# A two-helix minibinder against a rhodanese domain

A phenylalanine lay among leucines and isoleucines where a helix met the strands of the target, a rhodanese domain-containing protein from saccharomyceta. Threonines and exposed backbone bordered this patch. All structures and binding changes described here came from computation, and no measurement confirmed them.

Target sequence: MASEQPWHAIFPPPKTTEPASLSREEVLDKLRAGSIGRDFILIDVRRNDYEGGTVRGAINLPAQTLYPTIPTLYQLFKNAGVRHVIWYCGSSRGRGTRAAGWFNDHIQDQGDKQMQSVILLGGIKGWATAGEDFVEFIDGYVPEHWAQLQS

Starting binder, 70 residues: DEEEEEEEEFEERLERILQSMQHLMKVYRYLANANPDRFEDALETLEEAMMKMLEELFELEEEEEEEEED

Predicted starting complex, target first:
């Protein structure tokens, strides 16, 4: 019988519990502007459920190993001029919110007024089921994956 | 049972450090490709992070050796 604790129990909880958010439409507009990797970064924090595709240009950084990397990630993104770091998971209500909160706490600790840590509302599930305009921007799209989750 | 839990905890801690290093390399390569003019600053940041994580690996190894001796 395996003893299970939440994976995040070994890390401090974020002080930011309700990070700011962007709608999928706002993120789609950013993708169409073509500035990913320079003005904004999309981070998919899924691990075992990293299936069915991800938003075009996103980096997969599983939430379970994220916390120790945050100070370095911040410096890398700052050096690159990134203004929005956009986090998501399946729905963005759990892992995505926690990741955004952790990162926002670090931004605040640094006194940084230029960078924002936000969630993608609705996560990849919301994106993958929002219609053709959004599906077009999924790399590795597997339609049957999303169809079986909705049934 | 307690020895199994400590061995699993050690392996989990080691895996987390290694995966963290992998993830930082992934981010570095991504940013370097997107922002070629900023390559040198990003490399210096990555080198500092890698040295810190190597120190963590060394400390973790010392903890494992102390547990075996005790």
């Amino acid at each position: 019988m395996a003893s299970e604790q939440p994976w995040h129990a070994i890390f401090p909880p974020p002080k930011t519990t309700e990070p700011a958010s962007l709608s999928r439409e706002e993120v789609l507009d950013k993708l169409r502007a073509g500035s990913i990797g320079r003005d904004f970064i999309l981070i998919d924090v899924r691990r075992n459920d990293y299936e069915g595709g991800t938003v075009r240009g996103a980096i997969n950084l599983p939430a379970q190993t994220l916390y120790p990397t945050i100070p370095t990630l911040y410096q890398l993104f700052k050096n690159a001029g990134v203004r929005h770091v956009i986090w998501y998971c399946g729905s963005s209500r759990g892992r995505g919110t926690r990741a955004a909160g952790w990162f926002n706490d670090h931004i605040q600790d640094q006194g940084d007024k230029q960078m924002q840590s936000v969630i993608l509302l609705g996560g990849i599930k919301g994106w993958a089921t929002a219609g053709e305009d959004f599906v077009e921007f999924i790399d590795g799209y597997v339609p049957e994956h999303w169809a079986q989750l909705q049934s | 049972d307690e020895e199994e839990e400590e061995e699993e905890e050690f392996e989990e801690r080691l895996e987390r450090i290694l995966q963290s290093m992998q993830h930082l390399m992934k981010v570095y390569r991504y940013l370097a490709n997107a922002n070629p003019d900023r390559f040198e600053d990003a490399l210096e940041t990555l080198e500092e992070a890698m040295m810190k994580m190597l120190e963590e690996l060394f400390e973790l190894e010392e903890e494992e050796e102390e547990e075996e001796e005790d």

The binder's first helix set Val27 and Leu31 against that phenylalanine, target Phe77, and Tyr30 against target Ile41 and Ile59. A loop led into the second helix, which passed target Thr72, Leu76 and Asn79. Each candidate added binder mutations to the best design so far and was compared with it.

## 1. Arg16Gln + Asp41Leu

Predicted binding was essentially unchanged, and the starting design stayed. Gln16 gave up the arginine's packing against target Ile10 and Thr65, while Leu41 only grazed target Asn79. Neither original contact appeared essential.

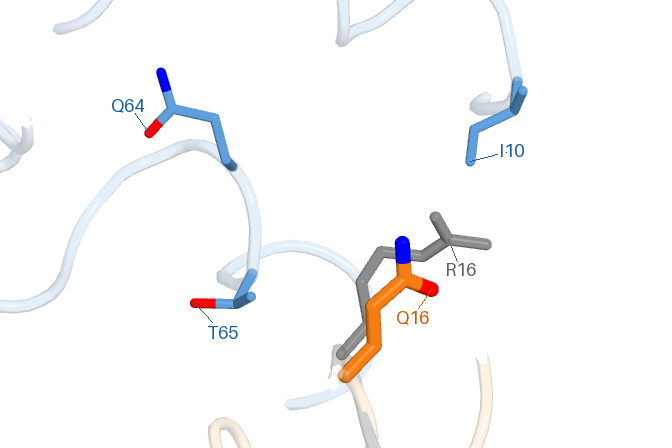
Arg16Gln near target Ile10, Gln64 and Thr65, with the old side chain gray, the new one orange and target residues blue. Only one of the repeated predictions is pictured each time, with dashes for its possible hydrogen bonds; some don't hold up in repeat predictions, and the text doesn't count them.

## 2. Lys26His + Arg38Lys + Ala49Gly

This candidate ranked higher, and all three mutations were carried forward. In the loop, Lys38 moved a hydrogen bond from the backbone of target Asn79 to that of Ala80. Binder Met53 reached target Pro68, perhaps because glycine let the second helix settle closer. His26 and Gly49 themselves made less contact than their predecessors, so the source of the gain was unclear.

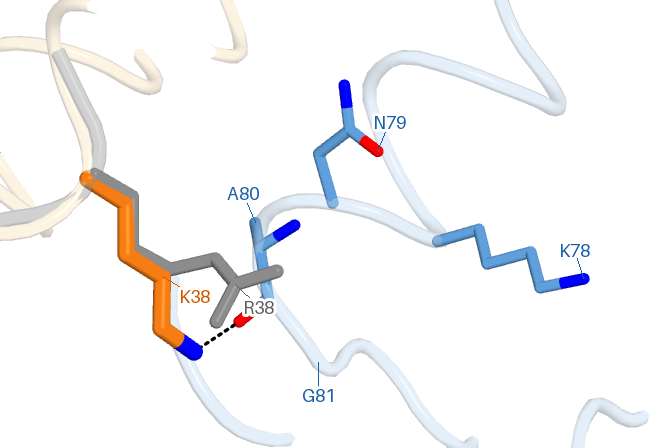
Arg38Lys beside target Lys78, Asn79, Ala80 and Gly81.

## 3. Leu24Arg + Asn35Asp + Glu56Leu

A large predicted loss followed, with no reliable placement of the binder. Leu24 had rested on target Thr69, Thr72 and Leu73, and Asn35 had hydrogen-bonded to the backbone of target Gly37. Arginine may have been too long, and aspartate lacks asparagine's hydrogen-bond donor. Glu56 had been peripheral.

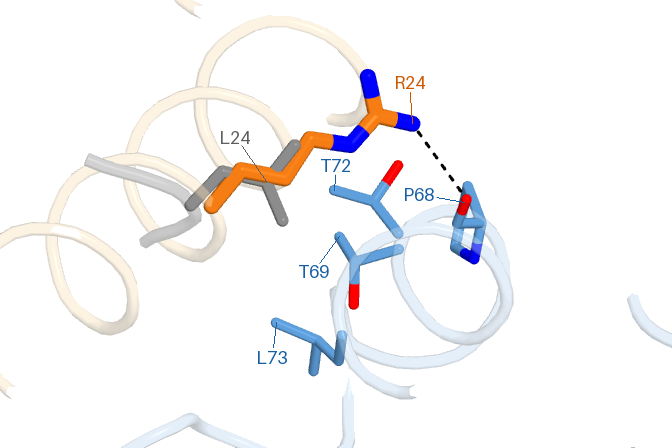
Leu24Arg near target Pro68, Thr69, Thr72 and Leu73.

## 4. Leu31Ile + Gly49Gln + Glu56Tyr

The modelled interaction became much weaker. Ile31 kept target Phe77 but traded Leu76 for Ala80, Gln49 merely brushed target Thr72, and Tyr56 found no lasting partner. Binder Arg16 and Met53 also lost their packing, suggesting a wider shift that could not be assigned to one mutation.

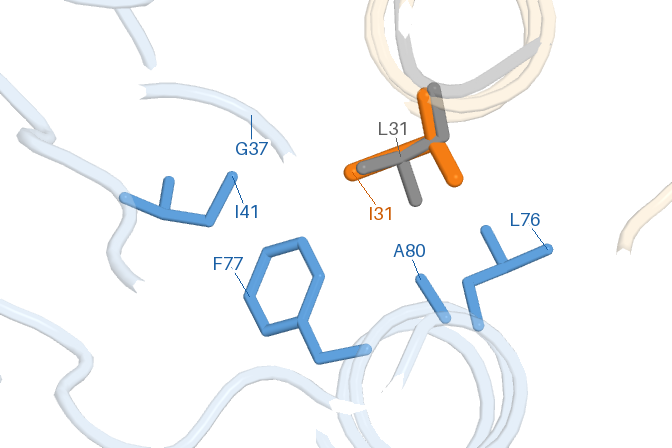
Leu31Ile among target Gly37, Ile41, Leu76, Phe77 and Ala80.

## 5. Arg16Glu + Leu31Gln

The pair ranked far lower. Gln31 scarcely reached target Leu76 and Phe77, Glu16 loosened from target Ile10 and Thr65, and binder Lys38 left target Ala80. Since candidate 1 had tolerated losing Arg16, a polar amide on the hydrophobic patch was the likelier cause, though charge reversal may have contributed.

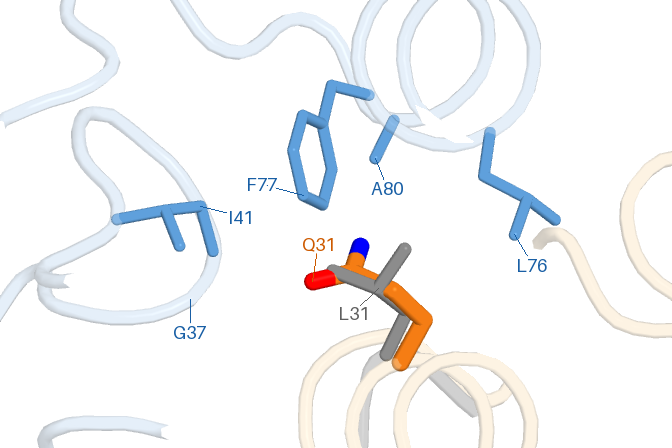
Leu31Gln facing target Leu76, Phe77 and Ala80.

## 6. Leu24Glu + Ala34Val

The ranking hardly moved, and neither mutation was kept. Glu24 lost target Leu73 but still packed against Thr69 and Thr72, hydrogen-bonding to the latter. Threonine offers both a methyl and a hydroxyl, which may explain the tolerance. Val34 added a backbone hydrogen bond to target Arg38, while binder Tyr30 lost target Gly37.

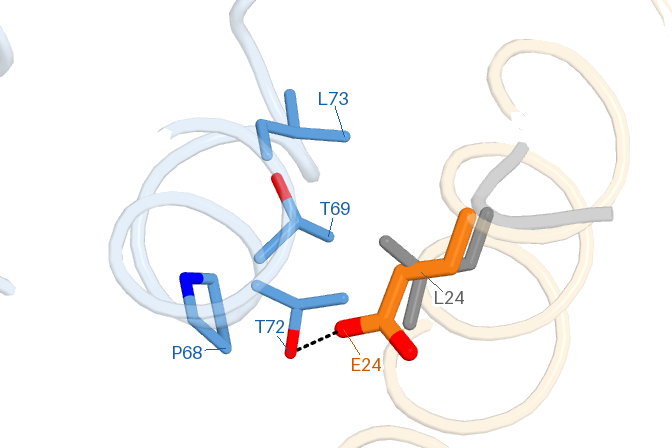
Leu24Glu beside target Thr69, Thr72 and Leu73.

## 7. Val27Glu + Thr45Asp

These mutations were expected to hurt severely, and the bound arrangement became uncertain. Val27 had been enclosed by target Ile59, Leu61, Leu73, Leu76 and Phe77, where a carboxylate would probably shed water without finding a partner. Asp45 added another charge where threonine had touched target Gln75, Leu76 and Asn79.

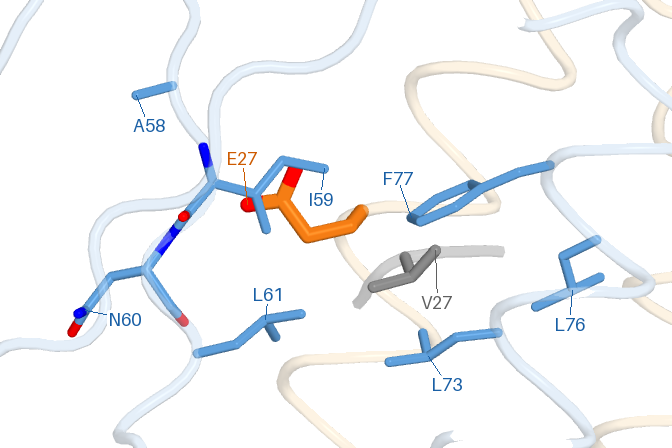
Val27Glu, laid onto the earlier design's pose, among target Ile59, Leu61, Leu73, Leu76 and Phe77.

## 8. Lys38Pro + Asp41Pro + Thr45Glu

There was no clear predicted change, so the best design so far remained. Pro38 lost target Ala80, Pro41 lost a backbone hydrogen bond to target Asn79, and Glu45 retained only target Gln75. New packing by binder Ile17, Leu31 and Phe39 may have compensated. The tolerance of an acid at 45 pointed toward Val27Glu as the previous candidate's main problem.

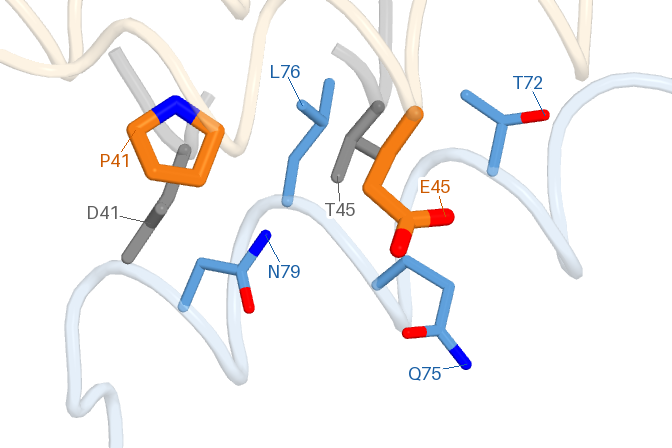
Thr45Glu and Asp41Pro along target Thr72, Gln75, Leu76 and Asn79.

## 9. Leu31Asp + Lys38Tyr + Ala42Tyr

This was a far poorer predicted binder, and it could not be positioned with confidence. Aspartate replaced the leucine covering target Leu76 and Phe77, plausibly burying a charge. The tyrosines may also have crowded the surface around target Asn79 and Ala80.

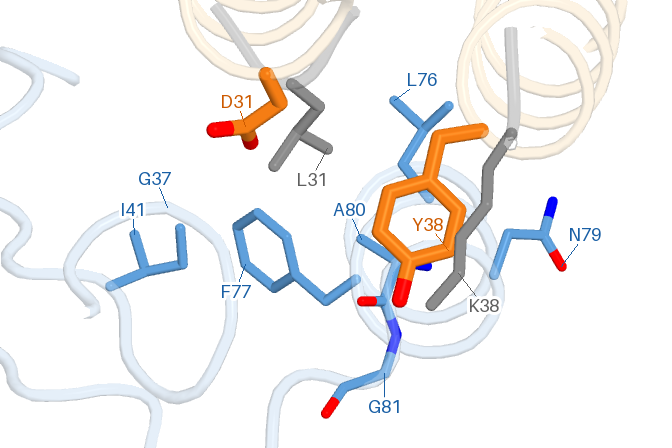
Lys38Tyr and Leu31Asp, laid onto the earlier design's pose, near target Leu76, Phe77, Asn79 and Ala80.

## 10. Leu31Ile + Gly49Pro

The candidate ranked about level and was not adopted. Ile31 again lay against target Phe77 and Ala80, and Pro49 packed on target Thr72, although binder Lys38 and Met53 lost contacts. Isoleucine thus seemed acceptable at 31, shifting suspicion in candidate 4 toward Gly49Gln or Glu56Tyr.

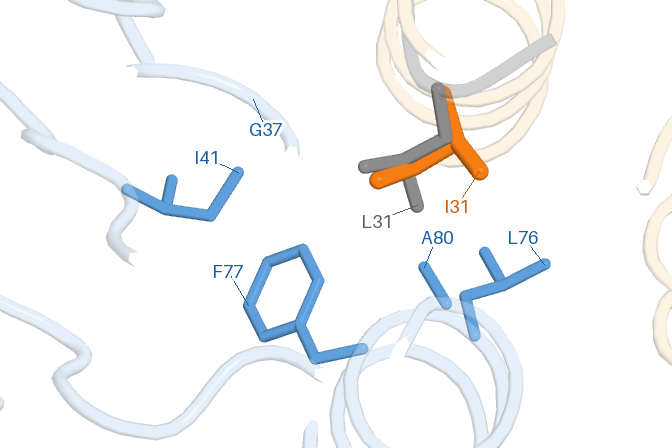
Leu31Ile near target Leu76, Phe77 and Ala80.

## 11. Arg16Tyr + Ser20Val

The modelled interaction held steady, and the pair was set aside. Tyr16 left target Ile10, hydrogen-bonded to the backbone of Gln64 and packed on Thr65 and Pro68. Val20 exchanged serine's hydrogen bond to the target Thr65 backbone for packing on Thr65, Pro68 and Thr69. Broader contact here brought no evident advantage.

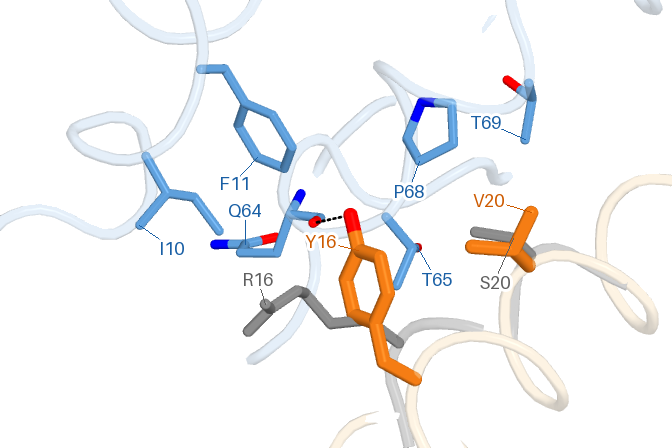
Arg16Tyr and Ser20Val near target Ile10, Gln64, Thr65, Pro68 and Thr69.

## 12. Leu31Gln + Asn35Tyr

Predicted binding fell sharply, and no dependable complex emerged. Glutamine again replaced the leucine on target Leu76 and Phe77, while tyrosine removed the small amide that had bonded to the target Gly37 backbone. Either could have unsettled this end of the interface.

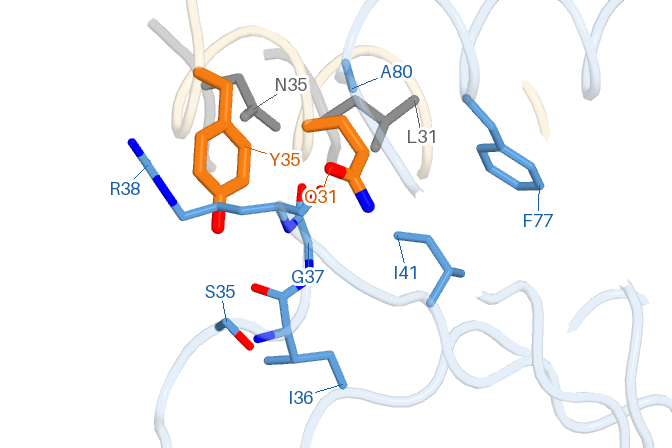
Leu31Gln and Asn35Tyr, laid onto the earlier design's pose, near target Gly37, Arg38, Phe77 and Ala80.

## 13. Gln19Glu + Asp41Glu

The pair gave a predicted gain and became part of the best design so far. Glu19 packed on target Thr65 as glutamine had, and its charge may have suited nearby target Arg47, though no salt bridge was seen. The longer Glu41 both hydrogen-bonded to and packed against target Asn79, where Asp41 had made only a backbone hydrogen bond. Their contributions could not be separated.

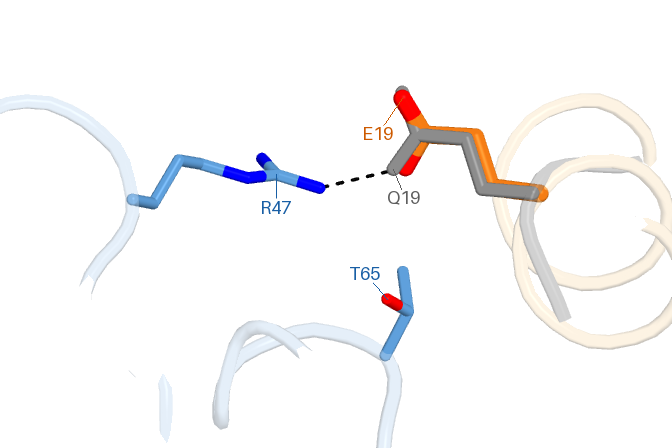
Gln19Glu near target Arg47 and Thr65.

## 14. Leu24Tyr + Asn35Ile

This combination ranked much lower. Tyr24 touched target Thr69 and Thr72 but not Leu73, and Ile35 swapped the hydrogen bond to target Gly37 for packing on Arg38 and Ala80. Binder Val27 shifted from target Ile59 toward Leu76, and Glu41 lost target Asn79. The added bulk may have displaced the helices.

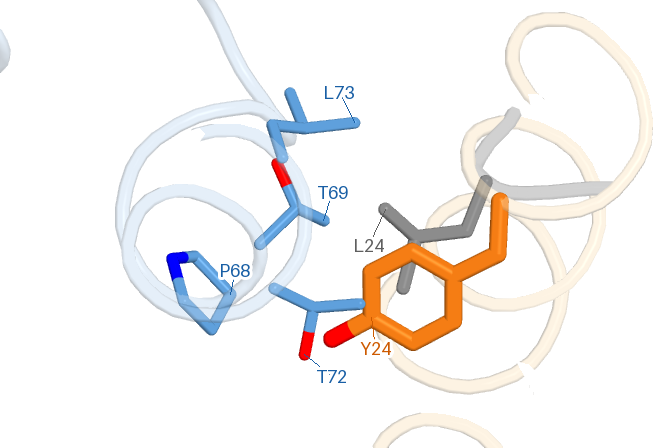
Leu24Tyr beside target Pro68, Thr69, Thr72 and Leu73.

## 15. Leu24Ala + Ala34Val + Lys38Ser

The result was a predicted loss. Ala24 barely reached target Thr72 and Leu73, Ser38 lost lysine's hydrogen bond to target Asn79, and Val34 stayed on target Gly37. Earlier candidates had tolerated Val34 and the loss of Lys38, so an underfilled position 24 was the most plausible explanation.

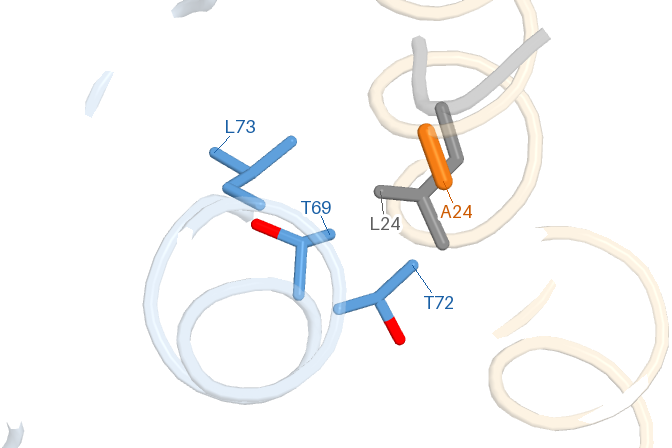
Leu24Ala facing target Thr69, Thr72 and Leu73.

## 16. Tyr28Phe + Thr45Ile

The modelled interaction grew stronger, and both mutations were kept. Ile45 replaced threonine's hydrogen bond to target Asn79 with packing across Gln75, Leu76 and Asn79, while binder Glu41 lost its contacts there. A larger nonpolar side chain probably suited target Leu76. Neither residue at 28 made steady target contact, but an indirect effect remained possible.

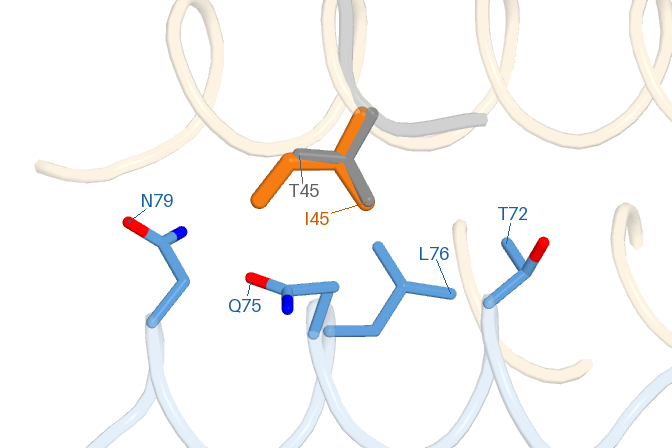
Thr45Ile near target Thr72, Gln75, Leu76 and Asn79.

## The final design

Candidate 16 was the best overall, ranking far above the start with a confidently predicted interface. It carried Gln19Glu + Lys26His + Tyr28Phe + Arg38Lys + Asp41Glu + Thr45Ile + Ala49Gly.

Final sequence: DEEEEEEEEFEERLERILESMQHLMHVFRYLANANPDKFEEALEILEEGMMKMLEELFELEEEEEEEEED

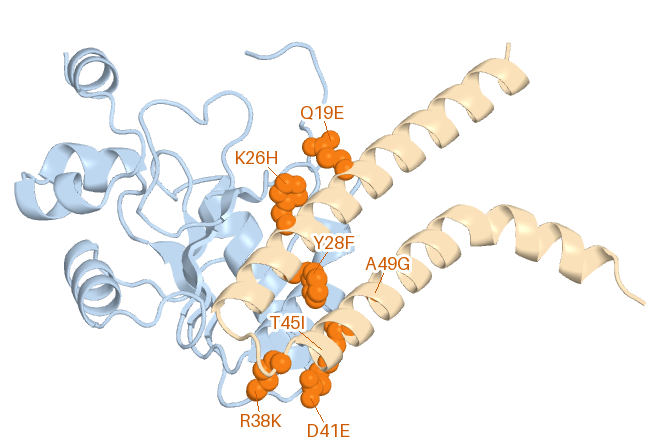
The final complex, with the target pale blue, the binder pale orange and side chains that differ from the start as orange spheres.

## What the target wants

The predictions favored a nonpolar center: valine at binder position 27 among target Ile59, Leu61, Leu73 and Phe77, and leucine or isoleucine at 31 against Phe77. Binder His23 on target Leu61 and Pro62, and Tyr30 on target Ile41 and Ile59, flanked it but were never varied.

Around that center, the favored binder had a medium-sized side chain at 24, leucine or possibly glutamate, and asparagine at 35 for the target Gly37 backbone. Isoleucine at 45 and glutamates at 19 and 41 accompanied predicted gains, while positions 16 and 38 were more forgiving.

Because mutations always came in groups, the warnings remain inferences. The predictions argued against charge at 27, polar residues at 31, very small or bulky residues at 24, and replacing Asn35.